# Fitting a Minibinder to the Helices of FliS

How does a small protein hold on to a surface where greasy side chains sit right beside charges? Covering hydrocarbon is favorable, but pulling a charge out of water costs energy unless it finds a partner. That is our problem with the flagellar secretion chaperone FliS, from a Gammaproteobacteria bacterium. Every structure and binding change here is a computational prediction, not an observation.

The target: MSALALKAYRNTALDSRCEDSSKRDLVIMMYDAAIDAIRIAREHALRQERRAVNASTTRALSILSGLRETLDVEKGGSVAAHLNDFYQFLMRRLVRAGASSSTEDLAECQDLLGQVREAWAAIAPQTVGEVNRRMFVVHS

The starting 80-residue binder: MSSKFIAQLSLLEALAEVILEYLKISSSSDEETSEEAREIVLSGFKEFKKLVKRIAKSADSEGRELLRNLYDSLYKEVYR

Backbone model:
């Protein structure tokens, strides 16, 4: 994931008055890109293509690292802390899954990432302007 | 309890806290904002319930008790 996509995610969280549906879509797009990178890693693992597994898992880790770096644990309180703990576990598990080229462990990481994606989708509605601005500036 | 379960519990707790914040907004804001916040509460709770069921399938008895307590507590607040 490019630095531009990470900057857009961060700016969206800080200025939620502009195009609230665009902000939701950007976060979901980042999750979907990471999920797709893990899917590709699984395909390469089935073909025993270890270098390609490493490349695909590194891409997923980059996206997750960017999402995690934009959390403000001091200002976000326990929500940000809980989400950071979840990201930390997922990234650690993904590193191990990629290093072992384990299709089962990669599928587990894909499933866990899907869980946070669905949670975000459930609480980041397209048109709740003031509510979204207050929540996602603090808790995303 | 496994480290996976603990991580999934962290996600559940983050989701629950967000739902409770929207619940506060739904009771203390103008009619339009309150209605939108209430929609988010219901959408979030639906996802929370789905996640609890999913995590419970592989949880031990201690984990299932924690999940039951968390679910019951949030349910009571949402439908109060």
């Amino acid at each position: 994931m490019s630095a531009l996509a990470l900057k857009a995610y961060r700016n969206t969280a800080l200025d939620s008055r502009c195009e609230d549906s665009s902000k939701r879509d950007l976060v979901i797009m980042m999750y979907d890109a990471a999920i797709d990178a893990i899917r590709i890693a699984r395909e390469h693992a089935l073909r025993q293509e270890r270098r390609a597994v490493n490349a695909s898992t590194t891409r997923a880790l980059s996206i997750l690292s960017g999402l995690r770096e934009t959390l403000d644990v001091e200002k976000g309180g326990s929500v940000a802390a809980h989400l950071n703990d979840f990201y930390q576990f997922l990234m650690r598990r993904l590193v191990r899954a990629g290093a072992s080229s384990s299709t089962e462990d990669l599928a587990e990481c894909q499933d866990l990432l899907g869980q946070v994606r669905e949670a975000w989708a459930a609480i980041a509605p397209q048109t709740v302007g003031e509510v979204n601005r207050r929540m996602f500036v603090v808790h995303s | 309890m496994s480290s996976k379960f603990i991580a999934q519990l962290s996600l559940l707790e983050a989701l629950a806290e967000v739902i409770l914040e929207y619940l506060k907004i739904s009771s203390s804001s103008d009619e339009e904002t309150s209605e939108e916040a209430r929609e988010i509460v219901l959408s979030g709770f639906k996802e929370f319930k789905k996640l609890v069921k999913r995590i419970a399938k592989s949880a031990d008895s201690e984990g299932r008790e924690l999940l039951r307590n968390l679910y019951d507590s949030l349910y009571k607040e949402v439908y109060r």

The binder's first helix lies along target H82, F86, F89 and L112, while its second passes D111, E118 and A122. Every change is to the binder, and each variant is compared with the best design so far.

## S3E/E21L/S43K

Once S3E/E21L/S43K is made, the predicted interaction is badly undermined. Binder S3 originally rests on target F89, S43 hydrogen-bonds to the backbone of target A122, and E21 has no lasting partner. The variant has no reliable placement, so we cannot trace the fault.

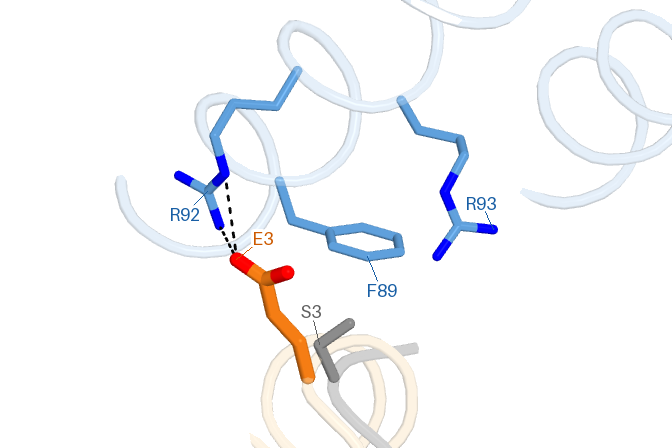
S3E near target F89, R92 and R93, with the old side chain gray, the new one orange and target residues blue. Only one of the repeated predictions is pictured each time, with dashes for its possible hydrogen bonds; the text follows the consensus of the predictions, so the two can differ.

## L11I/E17A/E21Q

With L11I/E17A/E21Q, binding is expected to decrease sharply, and the model cannot dock it convincingly. Binder L11 sits against target F86, Q115 and V116, and isoleucine branches closer to the backbone. Alanine also cannot replace the hydrogen bonds from binder E17 to target S78 and H82. Either could matter.

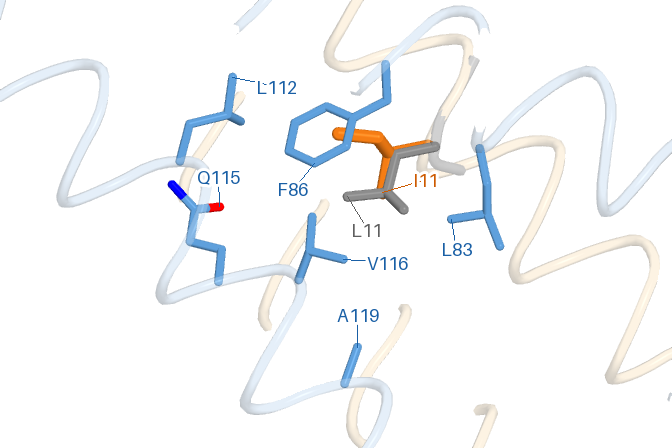
L11I among target F86, Q115 and V116.

## Q8L/Y22W

The computed call for Q8L/Y22W is a large loss. Leucine gives up the hydrogen bond from binder Q8 to target Q115, while tryptophan enlarges a ring that only grazes target I123. No trustworthy complex shows where either ends up.

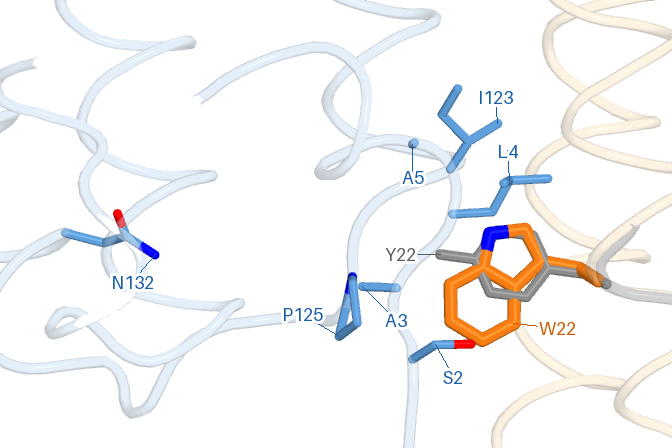
Y22W near target I123, P125 and N132.

## K4V/Y22F

Under K4V/Y22F, predicted affinity goes far down. Binder K4 lies across target F89, E108 and L112 and forms a salt bridge with E108; the shorter valine hardly reaches them. Binder F22 finds target V131 and S3 bonds to target R93, but the binder shifts, and its S10 and E13 leave target H82. Lost reach at position 4 is one plausible cause.

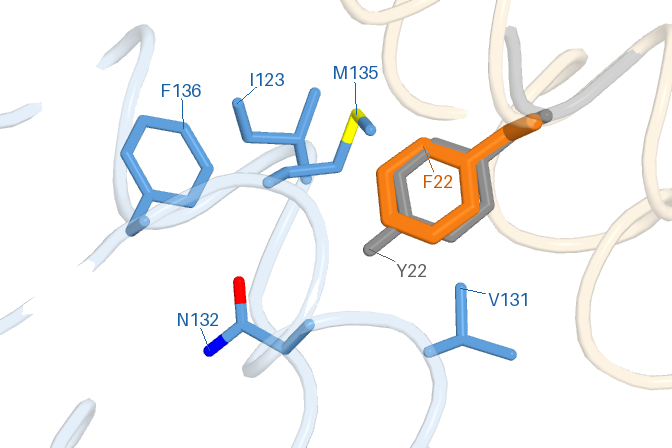
Y22F beside target I123, V131 and M135.

## S3G/A7M/R54Q

S3G/A7M/R54Q is modelled to bind much more loosely, with no dependable arrangement. Binder S3 and A7 both touch target F89, where glycine may loosen the helix and methionine may crowd the ring. Neutral glutamine also cannot keep the salt bridge from binder R54 to target D111.

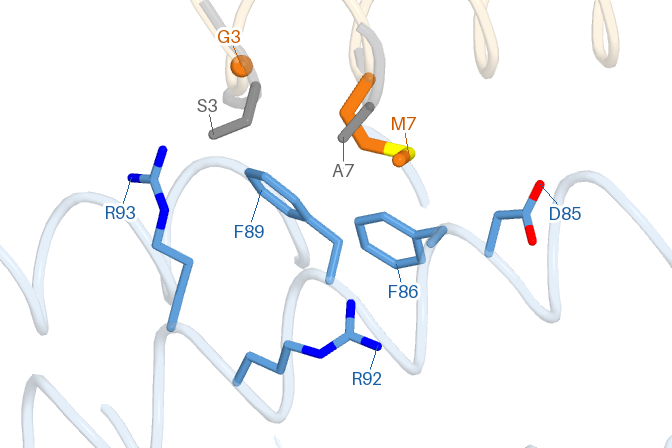
A7M and S3G near target F86, F89 and R93.

## A7I/A14Y/V18Y

For A7I/A14Y/V18Y, predicted binding deteriorates severely. These compact binder residues face target F89, H82 and V79 respectively, and all grow at once. Overcrowding is a reasonable guess, though no credible structure confirms it.

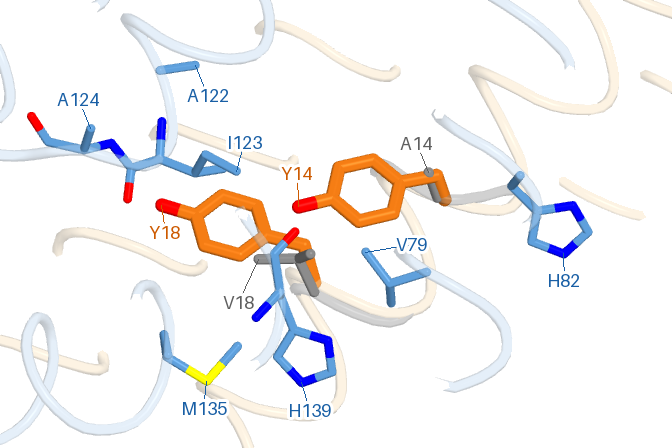
A14Y and V18Y laid onto the earlier pose, near target V79, H82 and I123.

## L11M/I25L/E36S

Once L11M/I25L/E36S is made, the computed interaction weakens greatly and the placement becomes uncertain. Methionine is greasy like binder L11, but more flexible and differently shaped. Serine shortens binder E36, which leans on target V128, while I25 has no stable contact. We cannot separate their effects.

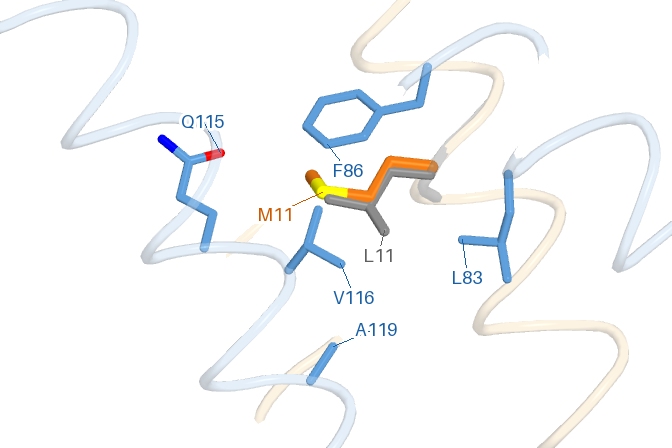
L11M among target F86, Q115 and V116.

## S10P/E13L

With S10P/E13L, we expect a steep decrease in binding, and get no well-defined complex. Both binder positions touch target H82. Proline tends to disrupt a helix because it lacks a backbone NH, and leucine cannot make E13's hydrogen bond to the histidine.

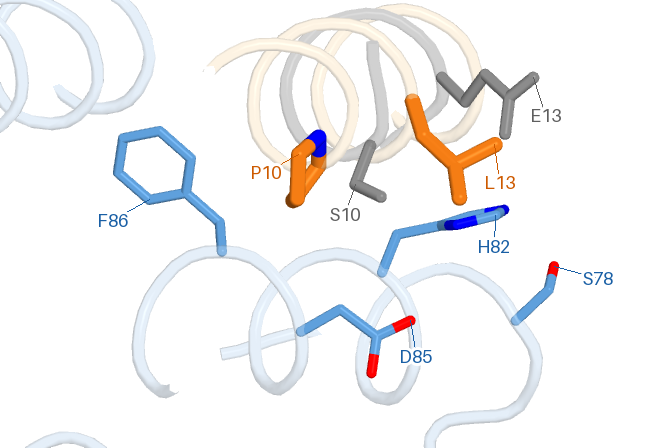
S10P and E13L laid onto the earlier pose, near target H82 and D85.

## L11F/A14E

The predicted call for L11F/A14E is a heavy loss. A rigid ring replaces binder L11, and a carboxylate replaces A14, which brushes target V79, H82 and L83. Burying charge there could be costly, but the docking is too uncertain to say.

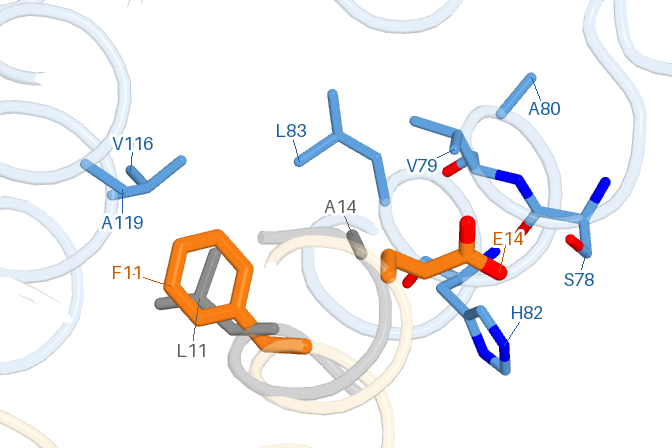
L11F and A14E laid onto the earlier pose, near target V79, L83 and V116.

## S10T/L15V

Under S10T/L15V, modelled affinity drops a long way, again without a settled position. Binder S10 meets target H82, and L15 lightly touches target A119 and I123. The changes look mild, but both introduce beta-branching, which helices generally disfavor.

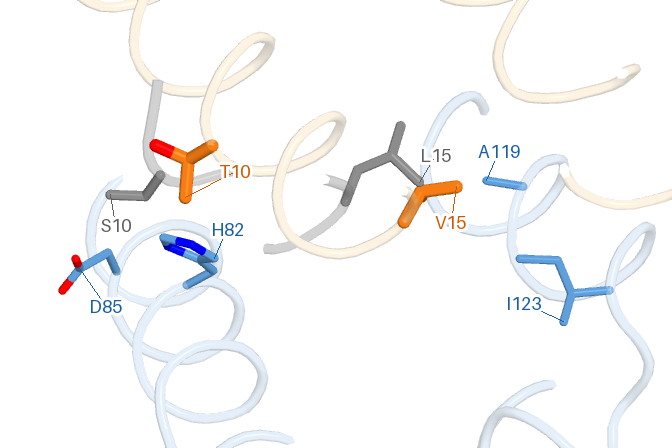
S10T and L15V near target H82, D85, A119 and I123.

## S3A/E17Q/E21W

S3A/E17Q/E21W is predicted to bind far more loosely. Binder position 3 loses its hydroxyl beside target F89, position 17 loses its charge beside target S78 and H82, and position 21 gains a bulky ring. With no believable complex, the cause stays open.

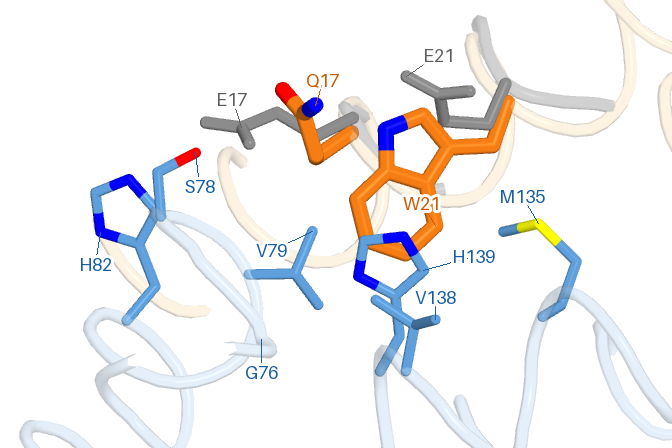
E17Q and E21W laid onto the earlier pose, near target S78, H82 and M135.

## Q8I/S43E

For Q8I/S43E, computed binding worsens drastically, and the new contacts cannot be trusted. Isoleucine removes binder Q8's polar link to target Q115. Glutamate, unlike binder S43, has no side-chain hydrogen to donate to the backbone of target A122. The starting design remains the best so far.

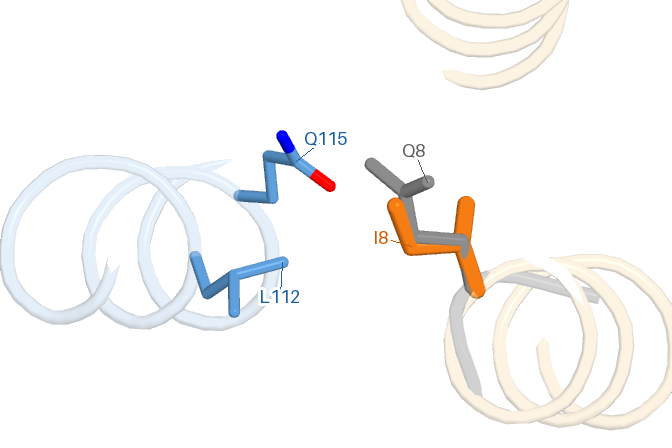
Q8I laid onto the earlier pose, beside target L112 and Q115.

## E13K/R54K

Once E13K/R54K is made, the predicted interaction is strengthened. Binder K13 gives up glutamate's hydrogen bond to target H82 but still lies against it. K54 keeps arginine's salt bridge to target D111 and its contact with Q115, and binder L15 settles onto target I123. These modest differences do not clearly explain the gain. Both changes carry forward.

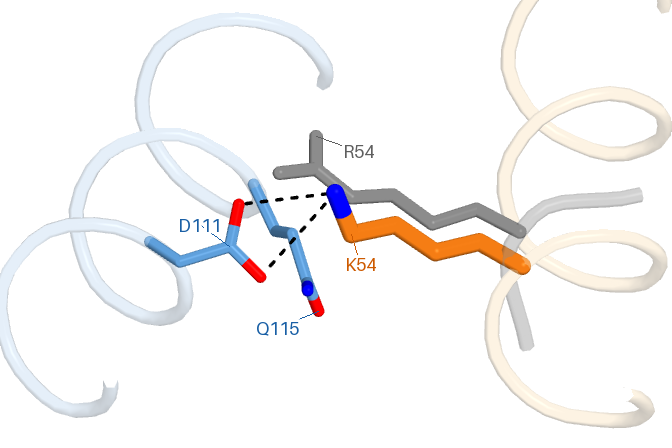
R54K beside target D111 and Q115.

## K4L/V18A/S43R

With K4L/V18A/S43R, binding is expected to increase. Binder L4 loses the salt bridge but still covers target F89, E108 and L112. Since valine fell short here, reach may matter more than charge. Binder A18 keeps target V79 and releases I123, while R43 preserves the backbone bond to target A122 and adds packing against it.

Elsewhere, binder A14 and Y22 close onto target H82 and I123, as Q8's hydrogen bond and S10's packing fade. All three changes stay, with the credit shared.

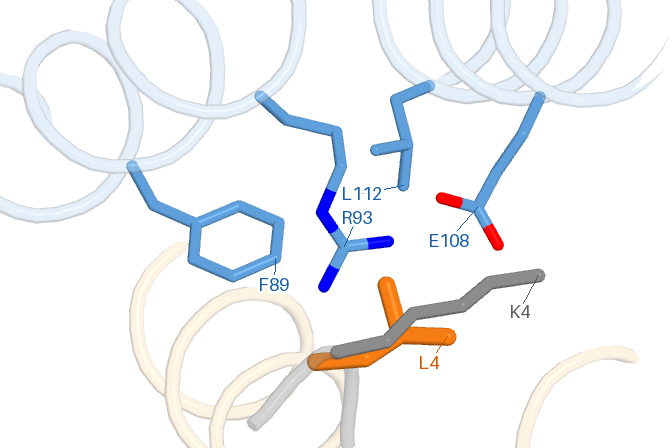
K4L among target F89, R93, E108 and L112.

## S10N/I40M

The modelled call for S10N/I40M is a large loss. Binder N10, like the serine, only skims target H82 and D85. M40 keeps isoleucine's contact with target I123 and adds A124, but binder D- or E-type anchoring at position 17 to target S78 disappears, as does R43's bond to target A122. Perhaps the extra reach disturbs the fit. Neither change is kept.

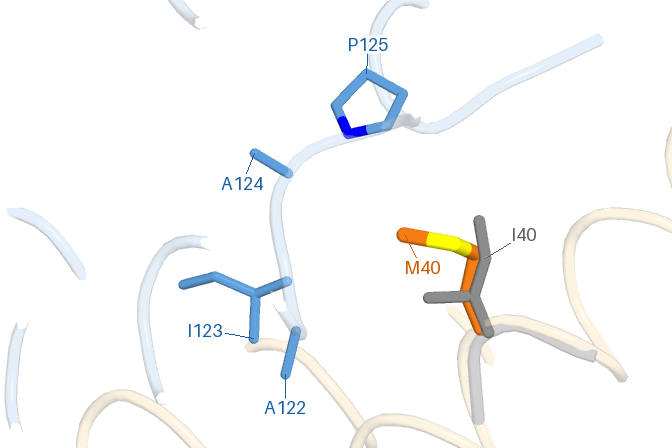
I40M near target A122, I123 and A124, with the old binder laid onto the new pose.

## S3E/E17D/E47V

Under S3E/E17D/E47V, predicted affinity goes up. Binder position 3, previously just grazing target F89, now presses on it and forms a salt bridge with target R96. D17 retains the hydrogen bond to target S78. V47 keeps the packing on target E118 and A122 while removing a negative charge beside E118, and binder K50 now pairs with that glutamate.

Better charge matching is a plausible explanation, and all three changes carry forward. Notice that S3E also appeared in our first variant: a group's result is no verdict on each member.

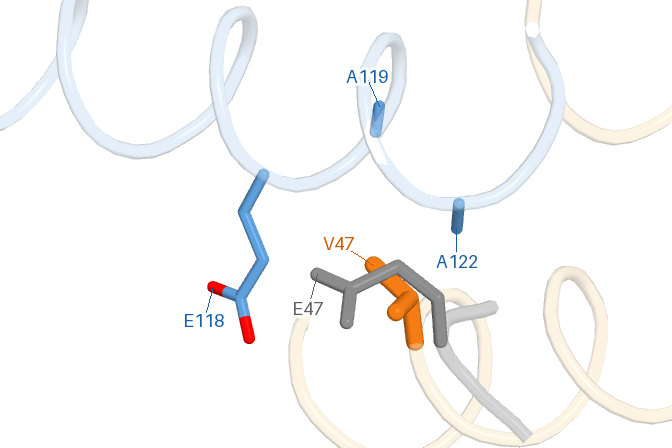
E47V beside target E118, A119 and A122.

## What FliS asks of a binder

The best design overall combines S3E/K4L/E13K/E17D/V18A/S43R/E47V/R54K. It is predicted to bind far better than the start, with a confidently modelled interface.

Its sequence: MSELFIAQLSLLKALADAILEYLKISSSSDEETSEEAREIVLRGFKVFKKLVKKIAKSADSEGRELLRNLYDSLYKEVYR

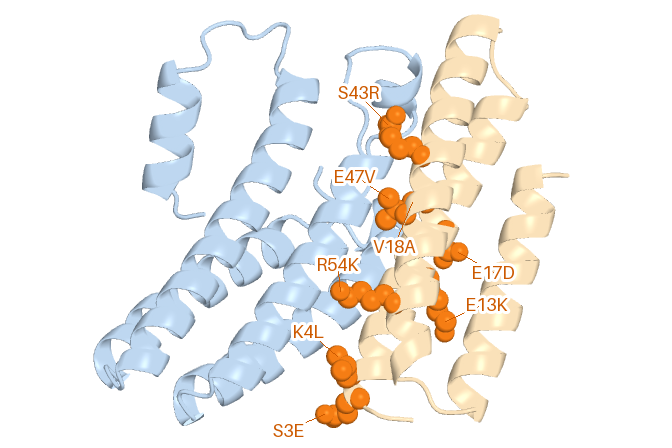
The final complex, with the target pale blue, the binder pale orange and side chains that differ from the start as orange spheres.

Because the changes came in groups, these preferences are inferences. Along the first helix, the predictions favor leucine at binder position 4 across target F89 and L112, and leucine at 11 against target F86 and V116; every variant replacing L11 fares poorly. They favor small residues at 7, 10, 14 and 18, with binder Y22 and I40 covering target I123.

Around that core, they favor matched polar groups: acids at binder 3 and 17 for target R96 and S78, lysine at 13 along target H82, arginine at 43 for the backbone of target A122, and positive charges at 50 and 54 for target E118 and D111. Position 47 appears better neutral.

They argue against bulk at the small positions, proline or added beta-branching in the first helix, and like charges side by side. In these models, FliS prefers a close-fitting greasy core bordered by well-paired charges.